Scientist: The target is the bacterial molybdopterin synthase sulfur carrier subunit: MTRILYFGRVAEKLGTEGALELPAEGLTVREIRRRLADQDEVAADALIRSDVRASVDQVIAGEDALARPDQEIAFFSIFSGG

The starting antibody Fv is: VH: QVQLVQSGAEVKKPGSSVKVSCKASGGISDDYIISWVRQAPGQGLEWMGWIMLDFGITNYAQKFQGRVIITADESSNTAYMELNSLKSEDTAVYYCAKMYVSDDPDDDDDDDENSFIWGQGTMVTVSS VL: DIVLTQTPLSLPVSLGDQASISCRSSQSLLDSDDDDLLHWYLQKPGQSPKLLIYKVSERASGVPDRFSGSGSGTDFTLKISRVEAEDLGVYFCSQIDHDIEATFGAGTKLELK

The two are predicted to dock like this:
Amino acid sequence: MTRILYFGRVAEKLGTEGALELPAEGLTVREIRRRLADQDEVAADALIRSDVRASVDQVIAGEDALARPDQEIAFFSIFSGG
Amino acid sequence: QVQLVQSGAEVKKPGSSVKVSCKASGGISDDYIISWVRQAPGQGLEWMGWIMLDFGITNYAQKFQGRVIITADESSNTAYMELNSLKSEDTAVYYCAKMYVSDDPDDDDDDDENSFIWGQGTMVTVSS
Amino acid sequence: DIVLTQTPLSLPVSLGDQASISCRSSQSLLDSDDDDLLHWYLQKPGQSPKLLIYKVSERASGVPDRFSGSGSGTDFTLKISRVEAEDLGVYFCSQIDHDIEATFGAGTKLELK
């Protein structure tokens, strides 16, 4: 199981961490998001919003970016609150 | 009152690197995003990238990918921008800025304005 | 990738003139709450940009009411009802939200004839 980090408004709905089984060669961000969203309706609602971004090893990653189990993978909203 | 204070001007030779600091003072929230923007003499504003101070997550403009490294020291509320392999066309004033608007509905309108704060700029001159 | 196109690039005026500056976005700037996150800065020579108007029409603290912003979606306008000497400089529009990158217009230089 690979740890998935959540920040900001995503963390408010899902907590600070999720988990997903990743193959050694990795999955695209798009596929990781889809599989996390498939876990339950709350995860789907939190992750499919257009303002939810991903990072891989602390760099913003597009939907086609590859993420492997040994990398830090996070989902978050870029909007910050006061 | 939040302020962004940058390191002093630098003169560099082509092929070298420069690292500019940006210290935020006056109480910063954990969600602080610092952008780096440069302006060559007589030119417009060019966004280089940003960092989330408390998480270390970065985004870089494609033009600078591979040459710019943006880092942060959360304990000192300081962001850094390092530009490598300098060329004469990198001569510019480099700004750090807070530019992202809060979408919290409980925020005062004054808090929205406080999301737009620019450092004083750092002149970097690249010459042989 | 959002492109902001400002017109005109140079705007010669006499003091007391009305001035109008256009900013056009290649994509709609409306967010999920129907807010346009389009902002205006003024940069005077030798200074950093200073916020003038945020979210299309909200004047920053200390900005006189002769400055007004309007527009929505893709077309935005900054107006100055009576240009004063302190208003001279370069005006930039910007957007920050829709592609997680900041984008700036090329600038409009407001200068005396």

All structures and binding effects discussed here are computed predictions rather than measurements.

The first step edits the light chain (L:, with H: for heavy, each numbered sequentially): H to G at position L:98 and I to L at position L:100. L:H98 grazes target R53, while L:I100 rests against target I60 and I78. What happens?

Colleague: The pair is predicted to strengthen binding, and this becomes the current lead. The pose shifts: the L:G98 backbone hydrogen-bonds to target R53, and L:L100 lies against target I78 and S80. Salt bridges form from L:D99 to target R53 and from H:D104 to target R9. H:Y60 meets target V59, though H:I57 leaves target Q58 and I60. Removing the histidine ring may let the loop settle around the arginine, but neither edit can be credited alone.

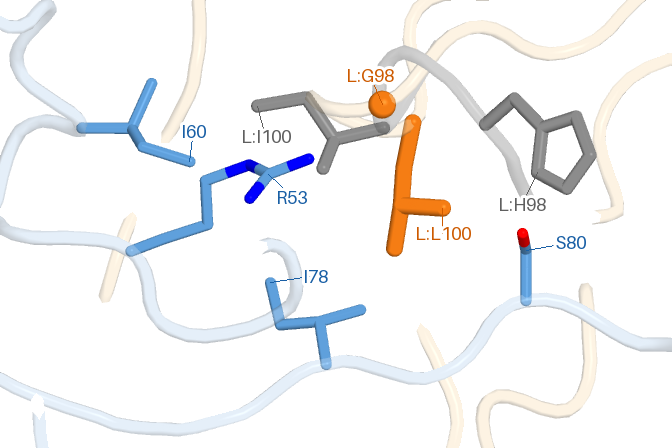
H to G at L:98 and I to L at L:100 near target R53, I60, I78 and S80, with old side chains gray, new ones orange and target residues blue. These views use one predicted model apiece and draw its polar contacts as dashes; the text goes by what most predictions agree on, which may be fewer bonds.

Scientist: What about G to N at position H:56? The glycine only brushes target Q58.

Colleague: Computed binding is about the same, so the current lead stays. The asparagine also makes little contact, and in a shifted pose H:F55 loses its backbone hydrogen bond to target Q58. The added amide seems to find no partner.

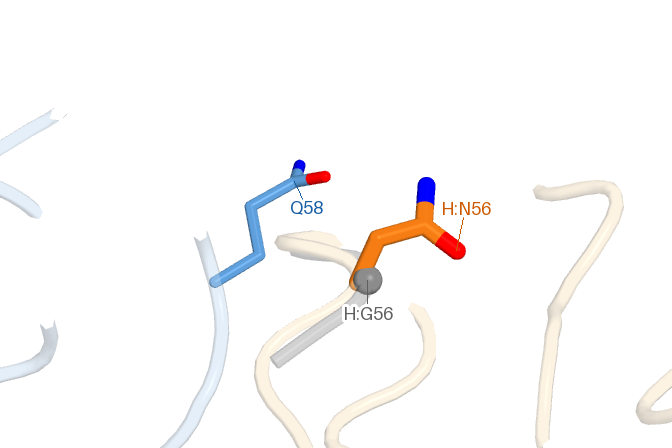
G to N at H:56, beside target Q58.

Scientist: Next come S to Y at position H:102 and G to E at position L:98. The serine skims target F79, and the glycine's backbone bonds to target R53.

Colleague: Together they are predicted to be tolerated, without gain, and are not kept. H:Y102 spreads over target F79, S80 and G81, while L:E98 retains the backbone bond, which apparently does not require glycine. The contacts don't explain why the extra packing brings nothing.

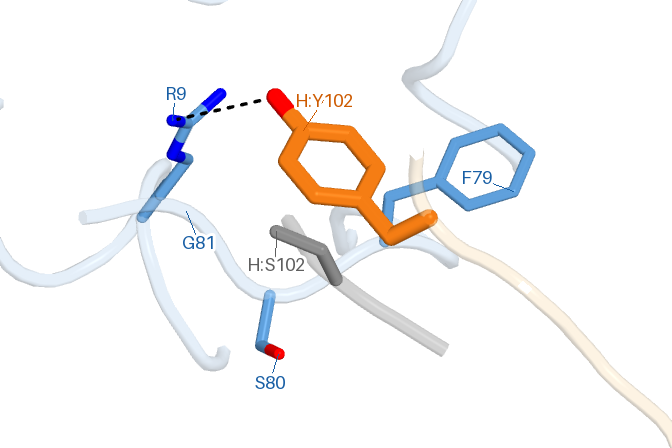
S to Y at H:102 near target R9, F79, S80 and G81, with the old binder laid onto the new pose.

Scientist: And I to L at position H:57, with D to E at position H:104? The isoleucine nestles against target F7, S55 and F76, and the aspartate pairs with target R9.

Colleague: Computed binding goes down sharply, so both are dropped. H:L57 keeps target F76 but trades F7 and S55 for Q58, V59 and I60. The pose moves, H:T58 loses its hydrogen bonds to the target backbone, and H:E104 has no lasting contact. Leucine branches farther from the backbone, which may disturb the neighboring strand pairing, although either edit could contribute.

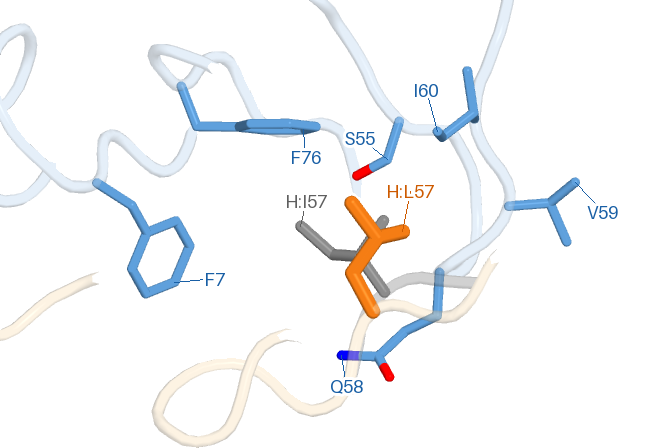
I to L at H:57, among target F7, S55, Q58, V59, I60 and F76.

Scientist: This step makes Y to R at position H:100 and V to Y at position H:101. H:Y100 has no stable target contact in the current lead, and H:V101 lightly touches target I78 and F79.

Colleague: The predicted effect is positive, and both edits carry forward. H:R100 still lacks a stable contact, and H:Y101 only grazes target S77 and F79. Nearby, however, H:D103 now hydrogen-bonds to the backbone of target R9 and sits against S77. The benefit may be indirect, through the shape of this acidic loop.

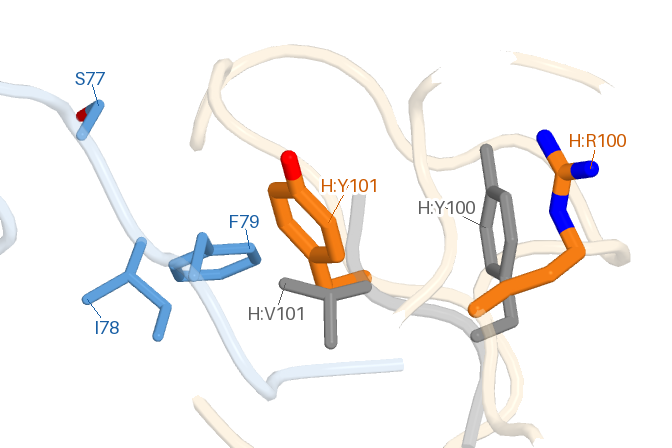
Y to R at H:100 and V to Y at H:101, with target S77, I78 and F79.

Scientist: How does F to I at position H:55 fare? The phenylalanine leans on target F7, and its backbone hydrogen-bonds to target Q58.

Colleague: This edit is expected to help, and it joins the current lead. H:I55 keeps both interactions, so the contacts alone don't explain the gain. A compact, branched hydrophobic side chain may fit against target F7 more easily than a second ring does.

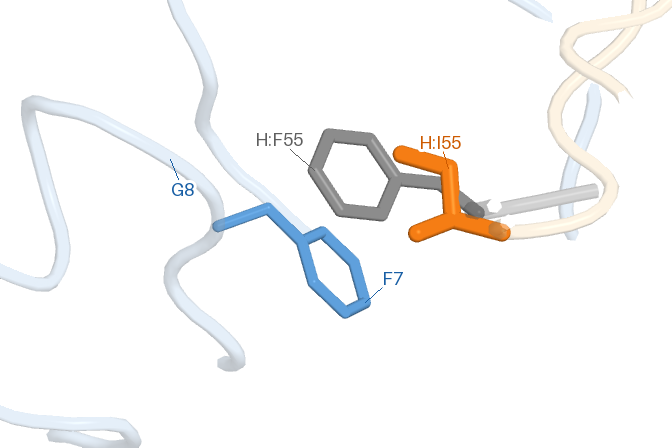
F to I at H:55, beside target F7 and G8.

Scientist: Now take I to T at position H:57 and P to K at position H:105. The isoleucine contacts target F7, S55 and F76, and the proline rests on target F79.

Colleague: The pair is predicted to be very damaging and is discarded. H:T57 touches target I60 and F76, leaving F7 and S55, while H:K105 stays on target F79. H:I55 gains target F76, and L:D99 stops packing against target R53. A smaller, polar threonine probably covers the aromatic patch poorly, though losing proline's rigidity could also matter.

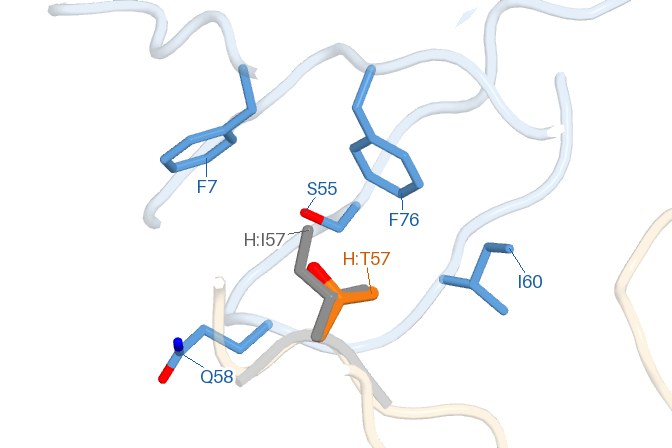
I to T at H:57, with target F7, S55, Q58, I60 and F76.

Scientist: What of M to Q at position H:99 and S to V at position H:102? The methionine has no persistent target contact, and the serine now shares a backbone-to-backbone hydrogen bond with target F79.

Colleague: The predicted effect is neutral, and the current lead stands. H:Q99 does not engage the target either, H:V102 keeps the bond, and L:D99 loses its packing with target R53. A bond between backbones can plausibly survive different side chains.

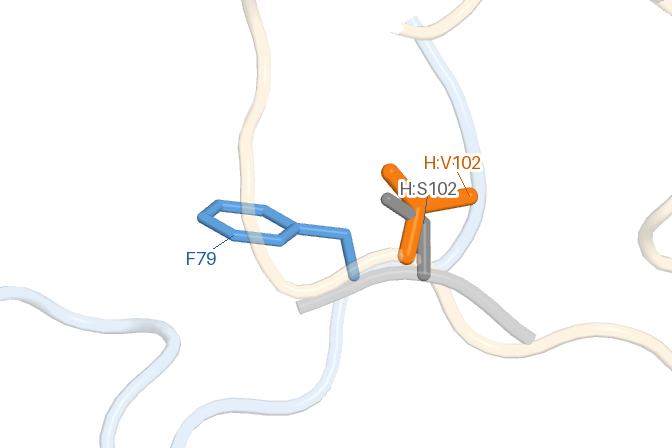
S to V at H:102, beside target F79.

Scientist: Then Y to F at position H:101, with D to E at position H:104? The tyrosine brushes target F79, and the aspartate lies against target R9 in a salt bridge.

Colleague: Computed binding hardly moves, so neither is adopted. In a shifted pose, H:F101 loses touch with the target, but H:E104 keeps the salt bridge. Among other changes, H:R100 bonds to the backbone of target I78 while H:M52 loses that residue. Either acid seems workable here, which hints that H:L57 is the larger problem in the earlier step containing H:E104.

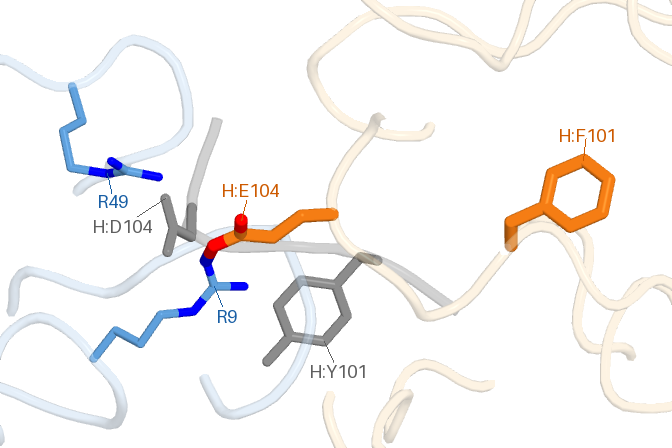
Y to F at H:101 and D to E at H:104 near target R9 and R49, with the old binder laid onto the new pose.

Scientist: Consider I to R at position H:57 and D to T at position L:34. The isoleucine sits against target F7, S55 and F76, and the aspartate just reaches target S80.

Colleague: They are predicted to weaken binding greatly and are left out. H:R57 contacts target F7, Q58 and F76 and forms a salt bridge with E72, while L:T34 stays marginal. H:I55 gains target F76 but loses its backbone bond to Q58. Placing a charge against aromatic rings may cost more than the salt bridge returns, though the edits are not separated.

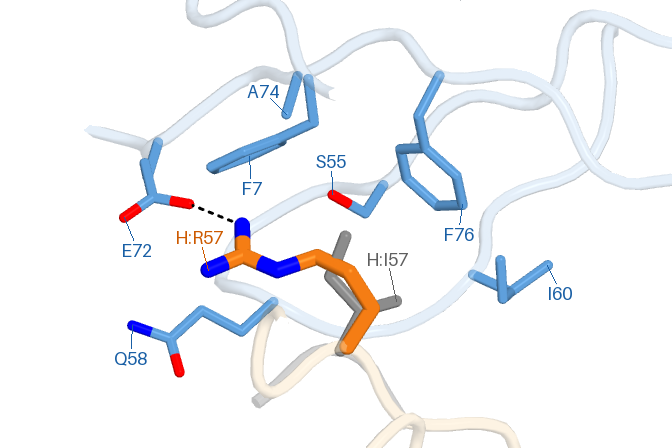
I to R at H:57, with target F7, S55, Q58, E72 and F76 among the residues shown.

Scientist: What does N to D at position H:114 do? The asparagine grazes target S80 and G81.

Colleague: It is predicted to be tolerated, with no advantage, and the current lead is unchanged. H:D114 makes no lasting contact. The pose shifts, with gains such as a salt bridge from H:D106 to target R49 and losses such as H:M52 against target I78, which may offset one another.

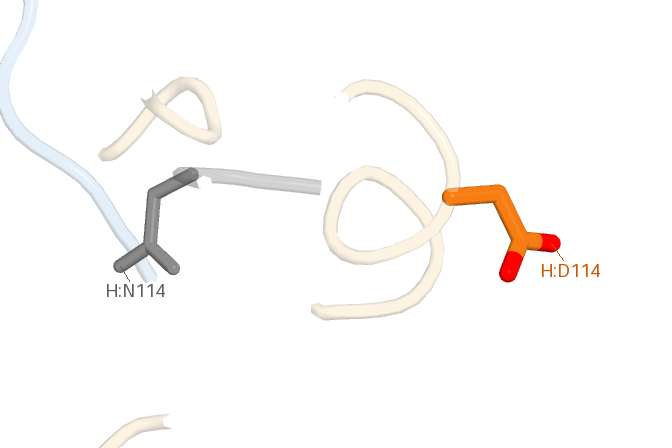
N to D at H:114, with the old binder laid onto the new pose and no target residue close enough to draw.

Scientist: Next are N to V at position H:59 and D to S at position L:36. The asparagine lies against target I60, and the aspartate has no regular target partner.

Colleague: The predicted effect is strongly negative, so neither stays. H:V59 still meets target I60, and L:S36 remains unengaged. The pose shifts and L:D99 loses its packing with target R53, but that also happens in neutral steps. The contacts don't account for this drop.

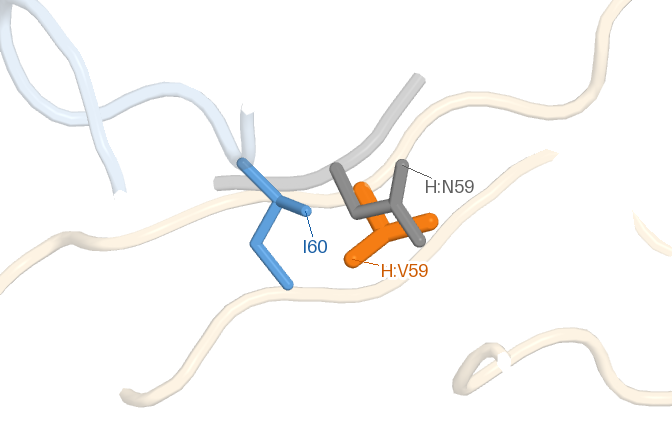
N to V at H:59, beside target I60.

Scientist: And W to I at position H:50, with N to S at position H:114? The tryptophan covers target I60 and I78, while the asparagine skims target S80 and G81.

Colleague: This step is expected to hurt and is not carried forward. H:I50 scarcely reaches target I60, and H:S114 has no stable contact. As the pose moves, a few contacts appear, but H:M52 loses target I78, H:I57 loses target F7, and H:I55 loses its bond to target Q58. Isoleucine may be too small to span what the broad indole covers, though the serine's share is unknown.

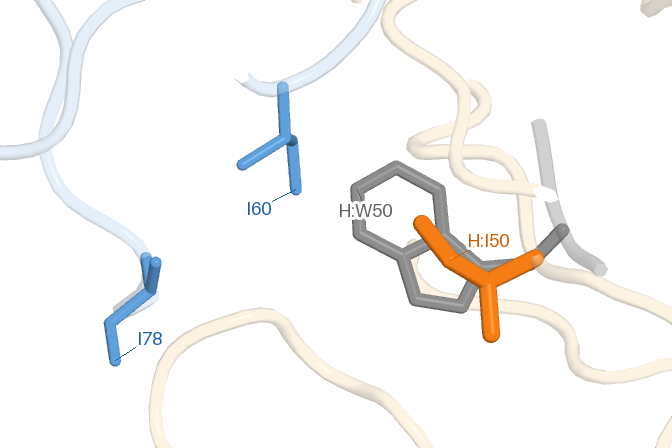
W to I at H:50, with target I60 and I78.

Scientist: How about T to Y at position H:58? The threonine pairs backbone to backbone with target Q58 and I60, and its hydroxyl also bonds to the Q58 backbone.

Colleague: Computed binding goes down a long way, so threonine stays. H:Y58 keeps the backbone pairing and lies against target Q58 and V59, but the side-chain bond is gone. The pose shifts, and losses include H:Y60 against target V59 and H:M52 against target I78. The ring probably holds its hydroxyl too far out and crowds its neighbors.

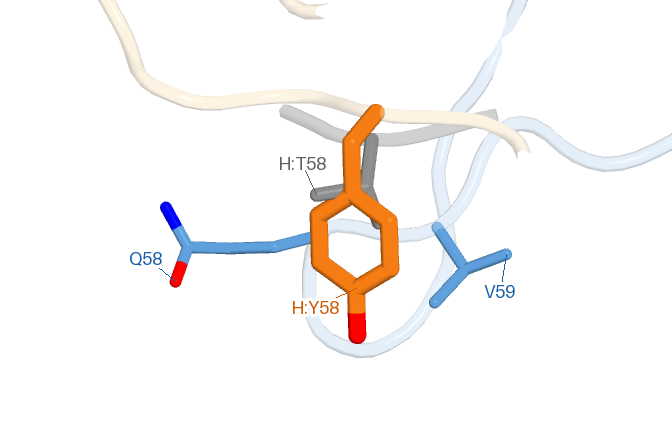
T to Y at H:58, beside target Q58 and V59.

Scientist: This step combines I to L at position H:57 with L to F at position L:37. The isoleucine touches target F7, S55 and F76, and L:L37 rests on target S80.

Colleague: The combination is predicted to weaken binding severely and is rejected. No reliable bound arrangement emerges, so new contacts cannot be assigned. The result fits a preference for isoleucine at H:57, but the bulkier L:F37 could contribute.

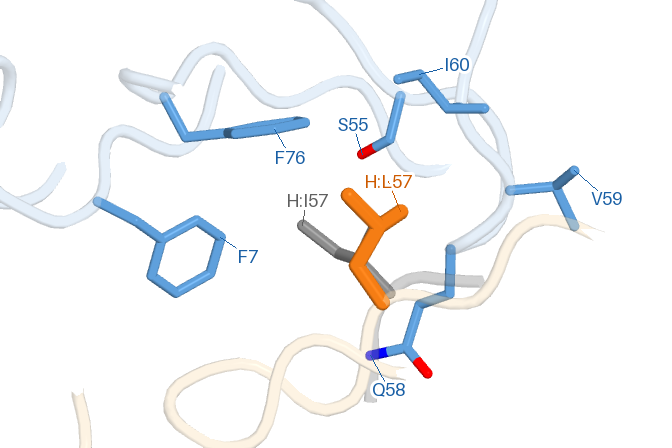
I to L at H:57, with target F7, S55, Q58, V59, I60 and F76.

Scientist: What follows from N to H at position H:114, where the asparagine only brushes target S80 and G81?

Colleague: Predicted binding stays level, and the edit is not kept. H:H114 hydrogen-bonds to the backbone of target F79 and rests against S80, while L:D99 loses its packing with target R53. This position seems peripheral, since neither adding nor removing its contacts matters much in single edits.

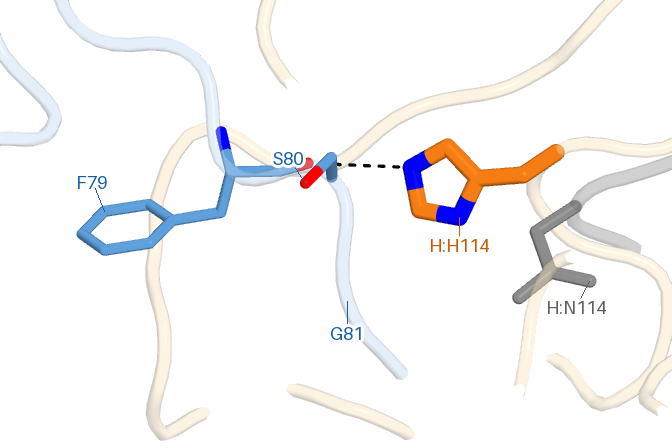
N to H at H:114, near target F79, S80 and G81.

Scientist: Which design is best overall?

Colleague: The current lead, whose predicted binding is far stronger than at the start. It carries H to G at L:98, I to L at L:100, F to I at H:55, Y to R at H:100 and V to Y at H:101. Its sequence is: VH: QVQLVQSGAEVKKPGSSVKVSCKASGGISDDYIISWVRQAPGQGLEWMGWIMLDIGITNYAQKFQGRVIITADESSNTAYMELNSLKSEDTAVYYCAKMRYSDDPDDDDDDDENSFIWGQGTMVTVSS VL: DIVLTQTPLSLPVSLGDQASISCRSSQSLLDSDDDDLLHWYLQKPGQSPKLLIYKVSERASGVPDRFSGSGSGTDFTLKISRVEAEDLGVYFCSQIDGDLEATFGAGTKLELK

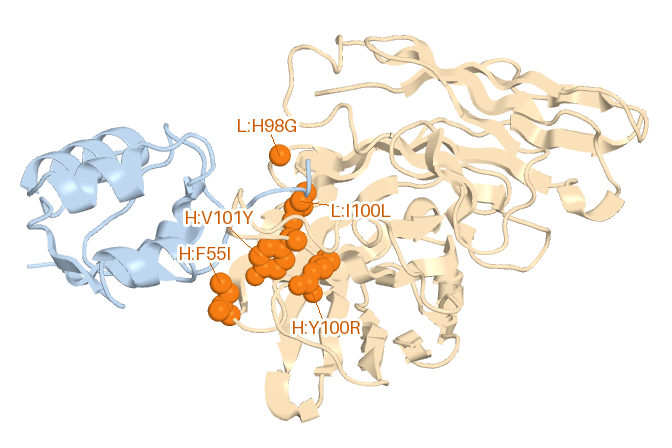
The final complex, with the target pale blue, the binder pale orange and side chains that differ from the start as orange spheres.

Scientist: So what does this target want from a binder?

Colleague: The predictions favor closely fitted hydrophobic side chains beside a backbone pairing. H:I55 and H:I57 meet target F7, H:I57 and H:M52 cover target F76, and the broad H:W50 spans target I60 and I78, with L:L100 also on I78. H:T58 pairs with target Q58 and I60 and supplies a short-reach hydroxyl, with H:N59 alongside.

Around that center, the favored design puts acids by the arginines, H:D104 at target R9 and L:D99 at target R53. It also makes backbone bonds from L:98 to target R53 and from H:102 to target F79, where side-chain identity appears less critical.

The predictions argue against tyrosine at H:58 and, less certainly because the edits come in pairs, against replacing H:I57, shrinking H:W50 or putting valine at H:59. Extra contacts along target F79 to G81 bring no predicted gain, so preserving the central fit comes first.